# Designing a minibinder for a Nisaea histidine phosphatase family protein

The binder covers a surface of this Nisaea histidine phosphatase family protein built largely from loops and neighboring helices. The patch is rich in arginine and lysine and includes a loop bearing a tryptophan and a proline. Structures and outcomes here are all computational predictions, evaluated at the interface, and none is measured.

Target sequence: MAKSLILLRHAKSSWSRPGLDDFDRPLNRRGERAAHVIGLFLKQENVAPDLVLCSAAKRTLQTWEAIRPNLPQSTAFEETAAIYEAGIGQLYKTLSEVSDNAGTILMIGHNPGLERLTASLCQGQAGEQMARVLEKFPTGALALIDLRIESWSAIAPGIGTLTRFVTPKELV

Starting binder, 65 residues with three helices: QPKARLDEDDPEEVAFVKATMEGFYALFREYAGDPEEIEAISEAVDRFQELNGADDDSTARALRR

Co-folded model of the target and the binder:
Amino acid sequence: MAKSLILLRHAKSSWSRPGLDDFDRPLNRRGERAAHVIGLFLKQENVAPDLVLCSAAKRTLQTWEAIRPNLPQSTAFEETAAIYEAGIGQLYKTLSEVSDNAGTILMIGHNPGLERLTASLCQGQAGEQMARVLEKFPTGALALIDLRIESWSAIAPGIGTLTRFVTPKELV
Amino acid sequence: QPKARLDEDDPEEVAFVKATMEGFYALFREYAGDPEEIEAISEAVDRFQELNGADDDSTARALRR
Repeated sequence: MAKSLILLRHAKSSWSRPGLDDFDRPLNRRGERAAHVIGLFLKQENVAPDLVLCSAAKRTLQTWEAIRPNLPQSTAFEETAAIYEAGIGQLYKTLSEVSDNAGTILMIGHNPGLERLTASLCQGQAGEQMARVLEKFPTGALALIDLRIESWSAIAPGIGTLTRFVTPKELV
Repeated sequence: QPKARLDEDDPEEVAFVKATMEGFYALFREYAGDPEEIEAISEAVDRFQELNGADDDSTARALRR
């Protein structure tokens, strides 16, 4: 069965608490609202992952909690520190180890890892959606990628097609 | 004019982002407990980040240097 990957960058985070460790930095109010809007978009478009891989950082977990009510209750969830500030190699490794029972993964993570992963998976793709990704992958942005693989262990550069790139700004 | 992306290899750009964020932190400390001022300062951070191509992740990296 062909695989699908959804990449979600955490929503806008708060800077209002000096001295707070980055790992613990939460969403701000606009970020919470944007995450809810992204969750509604997923429901409206009938986009439902089988498995969510979420960075263990506060802002990514809060982004998950905001979208979670719009996903089927059968959606599996895994929190992992491996995605926190991960480079592209660690992201590929994490995805390559996922059970093939999961047809669609939602990964909630950080830049520059997510934008680089999108560009790497979809290398050579032209068009407006890809141009937007290469220009800016903002907080709360969502990339939907069809993968030309039957097993997560085969994930590699150039096997993806970006089908949709959505930002909270365009959904308001 | 907004900058598309912070050059994280340019120490002057990184230092400017770091110093400016430290200035915002001083304002957050001064106005702690005033929600309207906290929101206004937060919006100023957003505008600063947009103008300098400094997103939440690159800002965090600049602060750690």

Every swap is in the binder. Each variant is built on the running best, initially the starting design, and compared with it.

## Helix 2 and target K12

Scoring D46→S + L63→F suggests much poorer binding to the target. D46, in helix 2, forms salt bridges with target K12 and R30, while L63, in helix 3, rests against target W15. The variant has no reliable pose. Lost charge pairing or crowding by the new ring could be responsible, but the two cannot be separated.

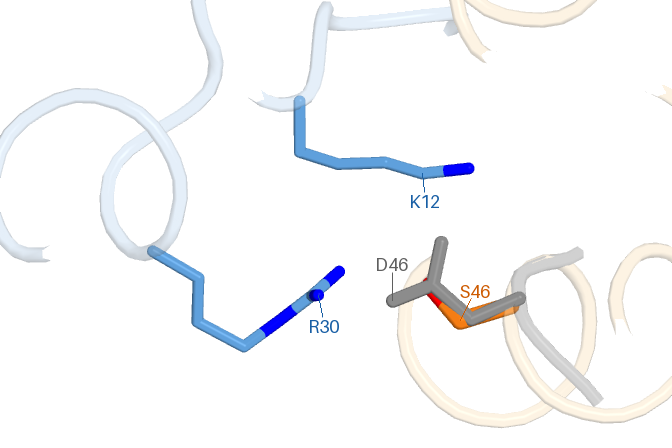
D46→S laid onto the earlier pose near target K12 and R30, with the old side chain gray, the new one orange and target residues blue. Dashes in these pictures mark polar contacts in a single prediction; a bond that most other predictions lack is treated as absent in the text.

Q49→N may render the binder far less potent at binding the target. Q49, in helix 2, hydrogen bonds to target K12, and with asparagine the binder cannot be placed confidently. The amide survives but sits one methylene closer to the backbone, perhaps too short for the lysine.

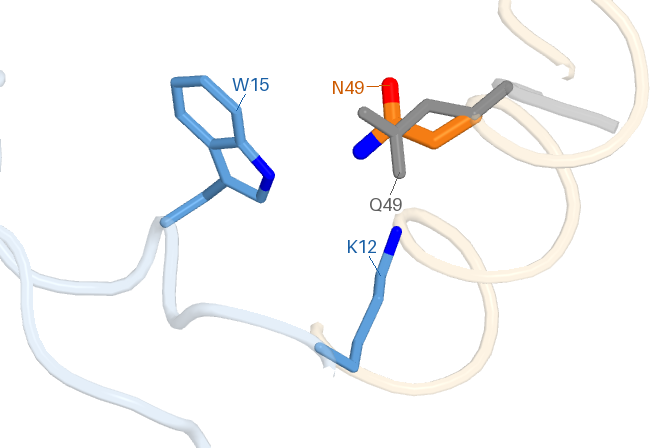
Q49→N laid onto the earlier pose, with target K12 and W15.

D46→F — predicted call: better. The salt bridges to target K12 and R30 give way to packing against those same residues, and binder E43 gains a salt bridge to target R30. Lysine and arginine have long aliphatic stems, so a ring can plausibly cover them while a nearby acid meets the charge. This variant becomes the running best.

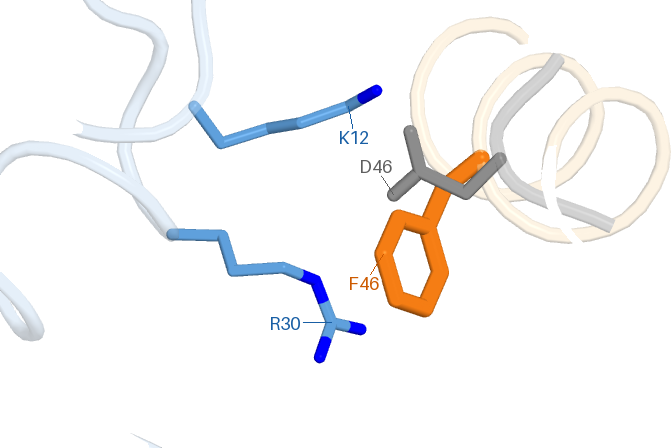
D46→F with target K12 and R30.

## Helix 3 and the catalytic-site surface

Tried D57→F; binding to the target drops sharply, per model. D57, early in helix 3, bridges to target R9 and R59 and hydrogen bonds to the backbone of target N111. Phenylalanine can make neither kind of bond, which probably explains why no dependable pose emerges.

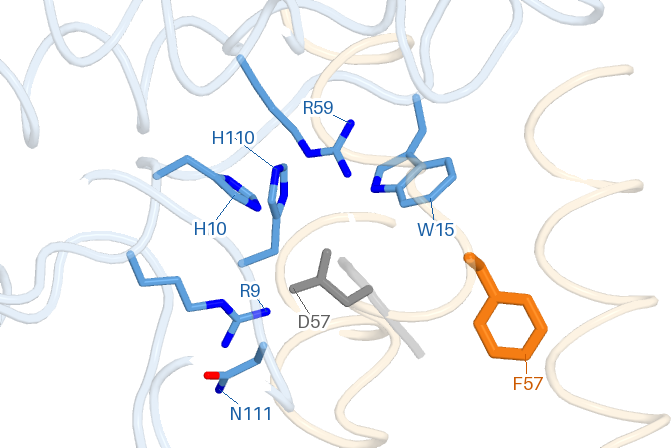
D57→F laid onto the earlier pose, with target R9, H10, R59, H110 and N111.

Scoring D56→G suggests far weaker binding. D56, at the start of helix 3, forms a salt bridge with target K12, hydrogen bonds to target S13 and W15, and lies against target T139. Glycine removes the side chain and loosens the backbone, and the placement of the binder becomes uncertain.

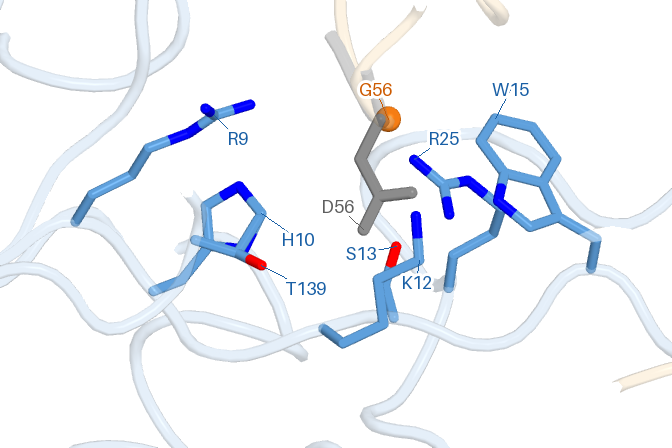
D56→G laid onto the earlier pose, with target K12, S13, W15 and T139.

V45→A + D56→S may make the binder much less potent than the running best. V45, in helix 2, leans on target W15, so both swaps trim side chains that touch this tryptophan. Serine also lacks the charge to pair with target K12. No trustworthy pose results, consistent with the glycine variant, though the share due to V45→A is unknown.

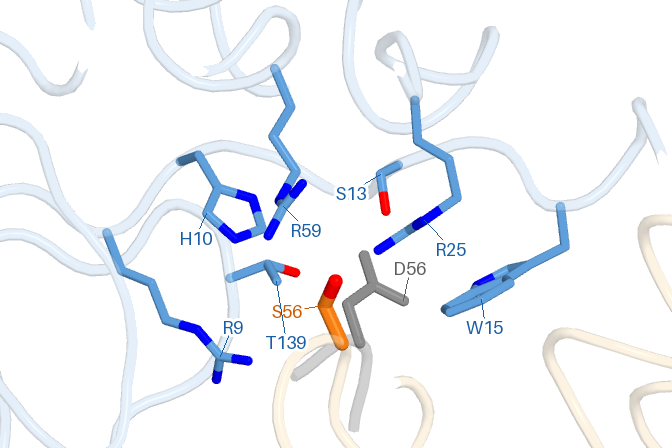
D56→S laid onto the earlier pose, with target R9, S13, W15 and T139.

D57→E — predicted call: much worse. Glutamate keeps the charge that pairs with target R9 and R59, yet the complex is no longer confidently modelled. The likely lesson is that length matters too, since an extra methylene would displace the carboxylate from its place between the arginines and target N111.

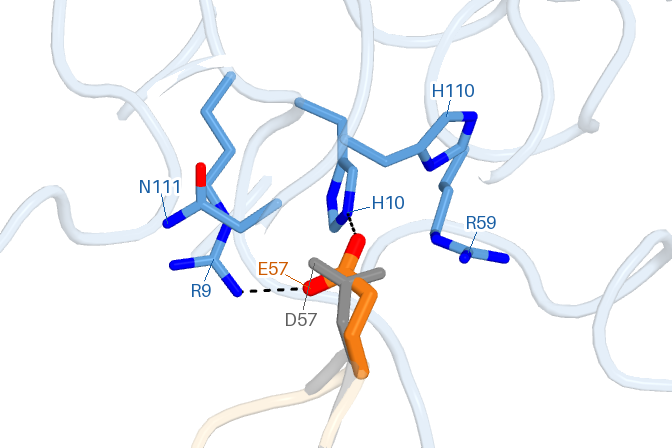
D57→E with target R9, H10, R59, H110 and N111.

Tried R61→L + L63→E; modelled binding falls steeply. Both lie in helix 3, where R61 only grazes target N111 and P112 and L63 sits against target W15. The variant finds no convincing pose. Putting a charge on the tryptophan's hydrophobic face is a plausible cause, but neither swap is tested alone.

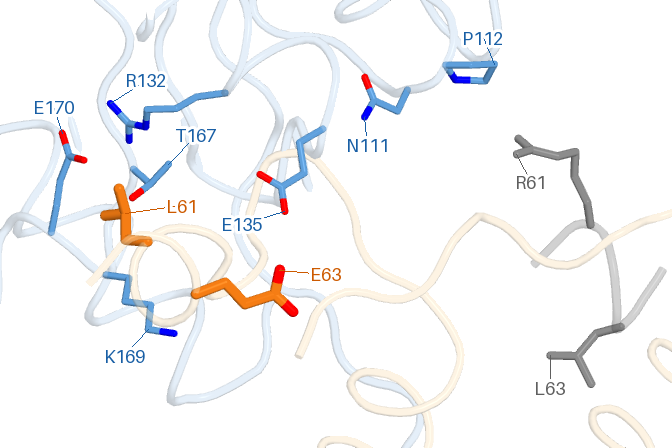
R61→L + L63→E laid onto the earlier pose, with target residues including N111, P112 and E135.

## Helices 1 and 2 along the tryptophan loop

Scoring Y25→F suggests better binding to the target. This helix 1 ring lies against target W15 and P18 both before and after, while binder F28 loses its contact with target P18. The contacts do not explain the gain, though a ring without a hydroxyl may suit these nonpolar neighbors. Y25→F joins D46→F in the running best.

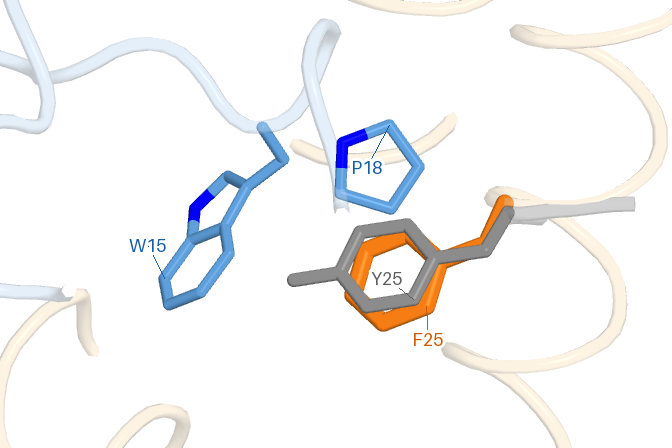
Y25→F with target W15 and P18.

S42→E may render the binder far less potent. S42, in helix 2, has no consistent contact with the target, and the glutamate variant has no reliable pose. No lost bond accounts for the result; the longer, charged side chain may be hard to accommodate in this version of the binder.

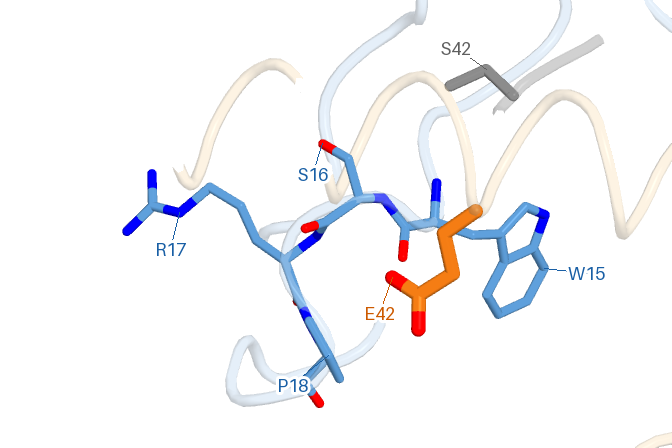
S42→E laid onto the earlier pose, with target W15, S16, R17 and P18.

P35→E — predicted call: much worse. P35, near the start of helix 2, makes no lasting target contact, yet replacing it leaves the binder's position unresolved. The effect may be indirect, as proline restricts the backbone and could help set the angle between helices 1 and 2.

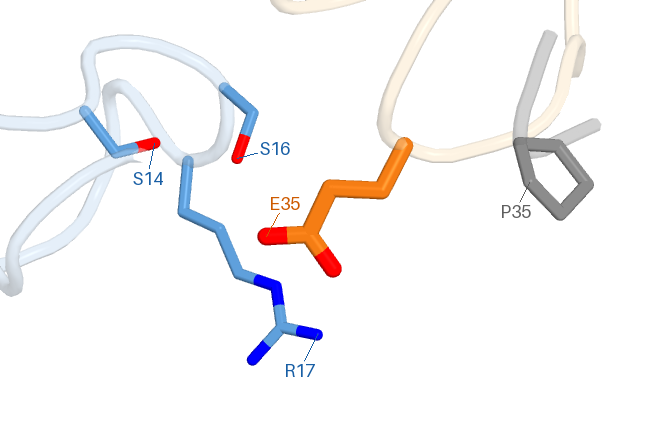
P35→E with target S14, S16 and R17.

## Facing the target's arginines and lysines

Tried D57→Y; binding drops heavily, per model. Tyrosine offers a hydroxyl, but it is bulky and cannot replace the salt bridges to target R9 and R59. As with phenylalanine and glutamate, no credible pose remains, suggesting a need for both small size and negative charge.

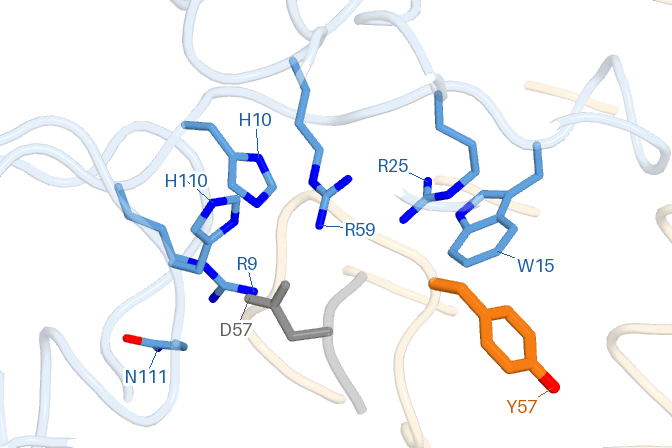
D57→Y laid onto the earlier pose, with target R9, H10, R59, H110 and N111.

Scoring E39→D suggests much poorer binding. E39, in helix 2, lies alongside target R29, and with aspartate the pose is uncertain. The charge is unchanged, so reduced reach or aspartate's weaker preference for helices is the likelier cause.

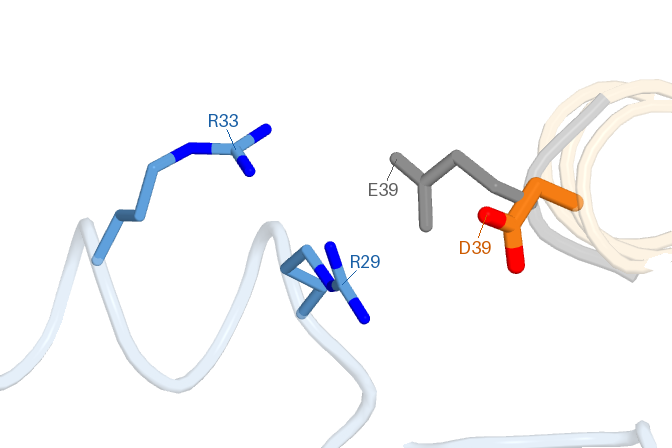
E39→D laid onto the earlier pose, with target R29 and R33.

F46→D may leave the binder far less potent than the running best. Restoring aspartate brings back its salt bridges to target K12 and R30, but two others disappear: binder E43 with target R30, and binder E50 with target K136. This supports the idea that the ring both contributes packing and lets the surrounding acids pair up.

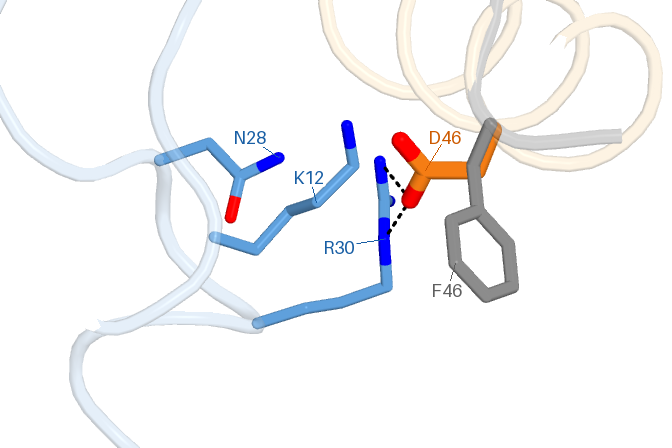
F46→D with target K12, N28 and R30.

S42→E + D57→I — predicted call: much worse. Glutamate replaces a serine with no regular target contact, while isoleucine removes the carboxylate held by target R9 and R59. The binder cannot be placed with confidence. S42→E alone and the other swaps at 57 each fare as poorly, so either change could suffice.

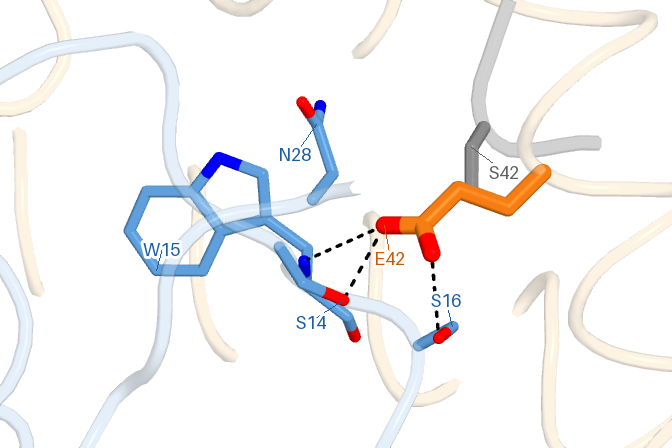
S42→E with target S14, W15, S16 and N28.

Tried Q49→M; predicted binding falls a long way. Methionine loses the hydrogen bond to target K12 and finds no steady partner. Binder F28 and V45 leave target W15, and F46 leaves target K12. New contacts appear, from binder F28 to target P18, E36 to target R29 and I38 to target S16, but apparently do not compensate. Together with the asparagine result, this suggests that the position needs both glutamine's reach and its amide to keep the binder seated.

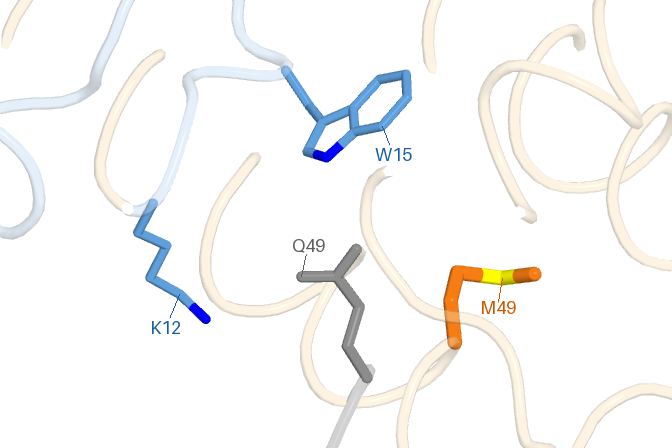
Q49→M with target K12 and W15.

## The edges of the tryptophan loop

Scoring S42→E + R47→V suggests better binding to the target. Neither original helix 2 residue has a steady target contact. E42 now hydrogen bonds to target S14 and the backbone of target W15 and S16, and rests against target S14 and N28. Binder E39 also gains a salt bridge to target R33.

V47 makes no regular contact, yet it is the only difference from the much poorer S42→E variant. Removing the arginine may free neighboring acids or ease repulsion from this basic surface. R47→V is not tested alone, and the two swaps enter the running best together.

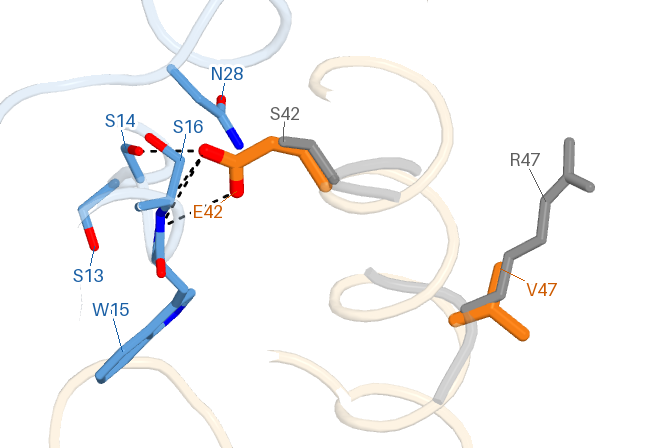
S42→E + R47→V with target S13, S14, W15, S16 and N28.

R29→K may render the binder much less potent. The binder's R29, in helix 1, only brushes target P18, yet the lysine variant lacks a dependable pose despite keeping the charge. So faint a contact does not explain the loss.

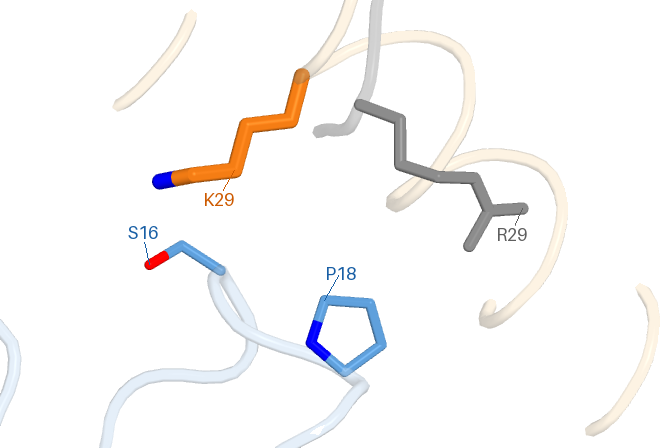
Binder R29→K laid onto the earlier pose, with target S16 and P18.

## The resulting interface

The best design overall carries Y25→F + S42→E + D46→F + R47→V. It has a confidently modelled interface and is predicted to bind far better than the starting design.

Final sequence: QPKARLDEDDPEEVAFVKATMEGFFALFREYAGDPEEIEAIEEAVFVFQELNGADDDSTARALRR

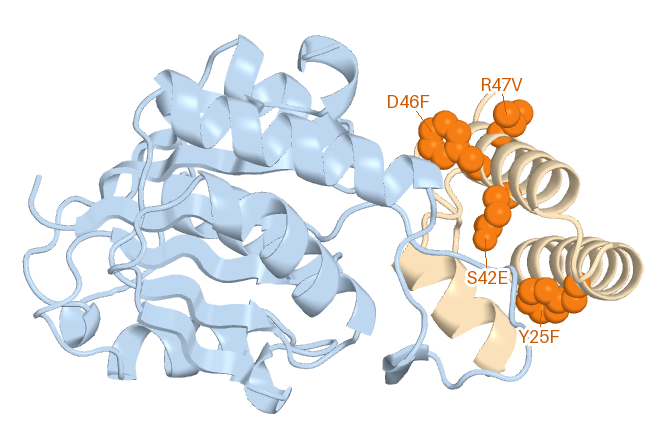
The whole final complex, with the target pale blue, the binder pale orange and side chains that differ from the start as orange spheres.

The predictions favor a largely nonpolar cradle for target W15, supplied by binder M21, F25, F28, V45, T59 and L63, with phenylalanine preferred to tyrosine at 25. Beside it they favor short acids at binder 56 and 57: D56 for target K12, S13 and W15, and D57 for target R9, R59 and N111. Binder D55 adds another bridge to target R9.

Along helix 2, they favor glutamine at 49 for target K12, phenylalanine at 46 against target K12 and R30, and glutamate at 42 for the tryptophan loop, the last only in company with R47→V. Binder E39, E43 and E50 pair with the surrounding basic residues, while binder R5 and R64 meet target E115 and E85.

The predictions argue against trimming D56, enlarging or neutralizing D57, shortening E39 or Q49, and removing the amide at 49. They also favor keeping binder P35 and R29 despite their sparse contacts. Charge complementarity alone appears insufficient on this surface, where side-chain length matters and a ring can outperform a salt bridge.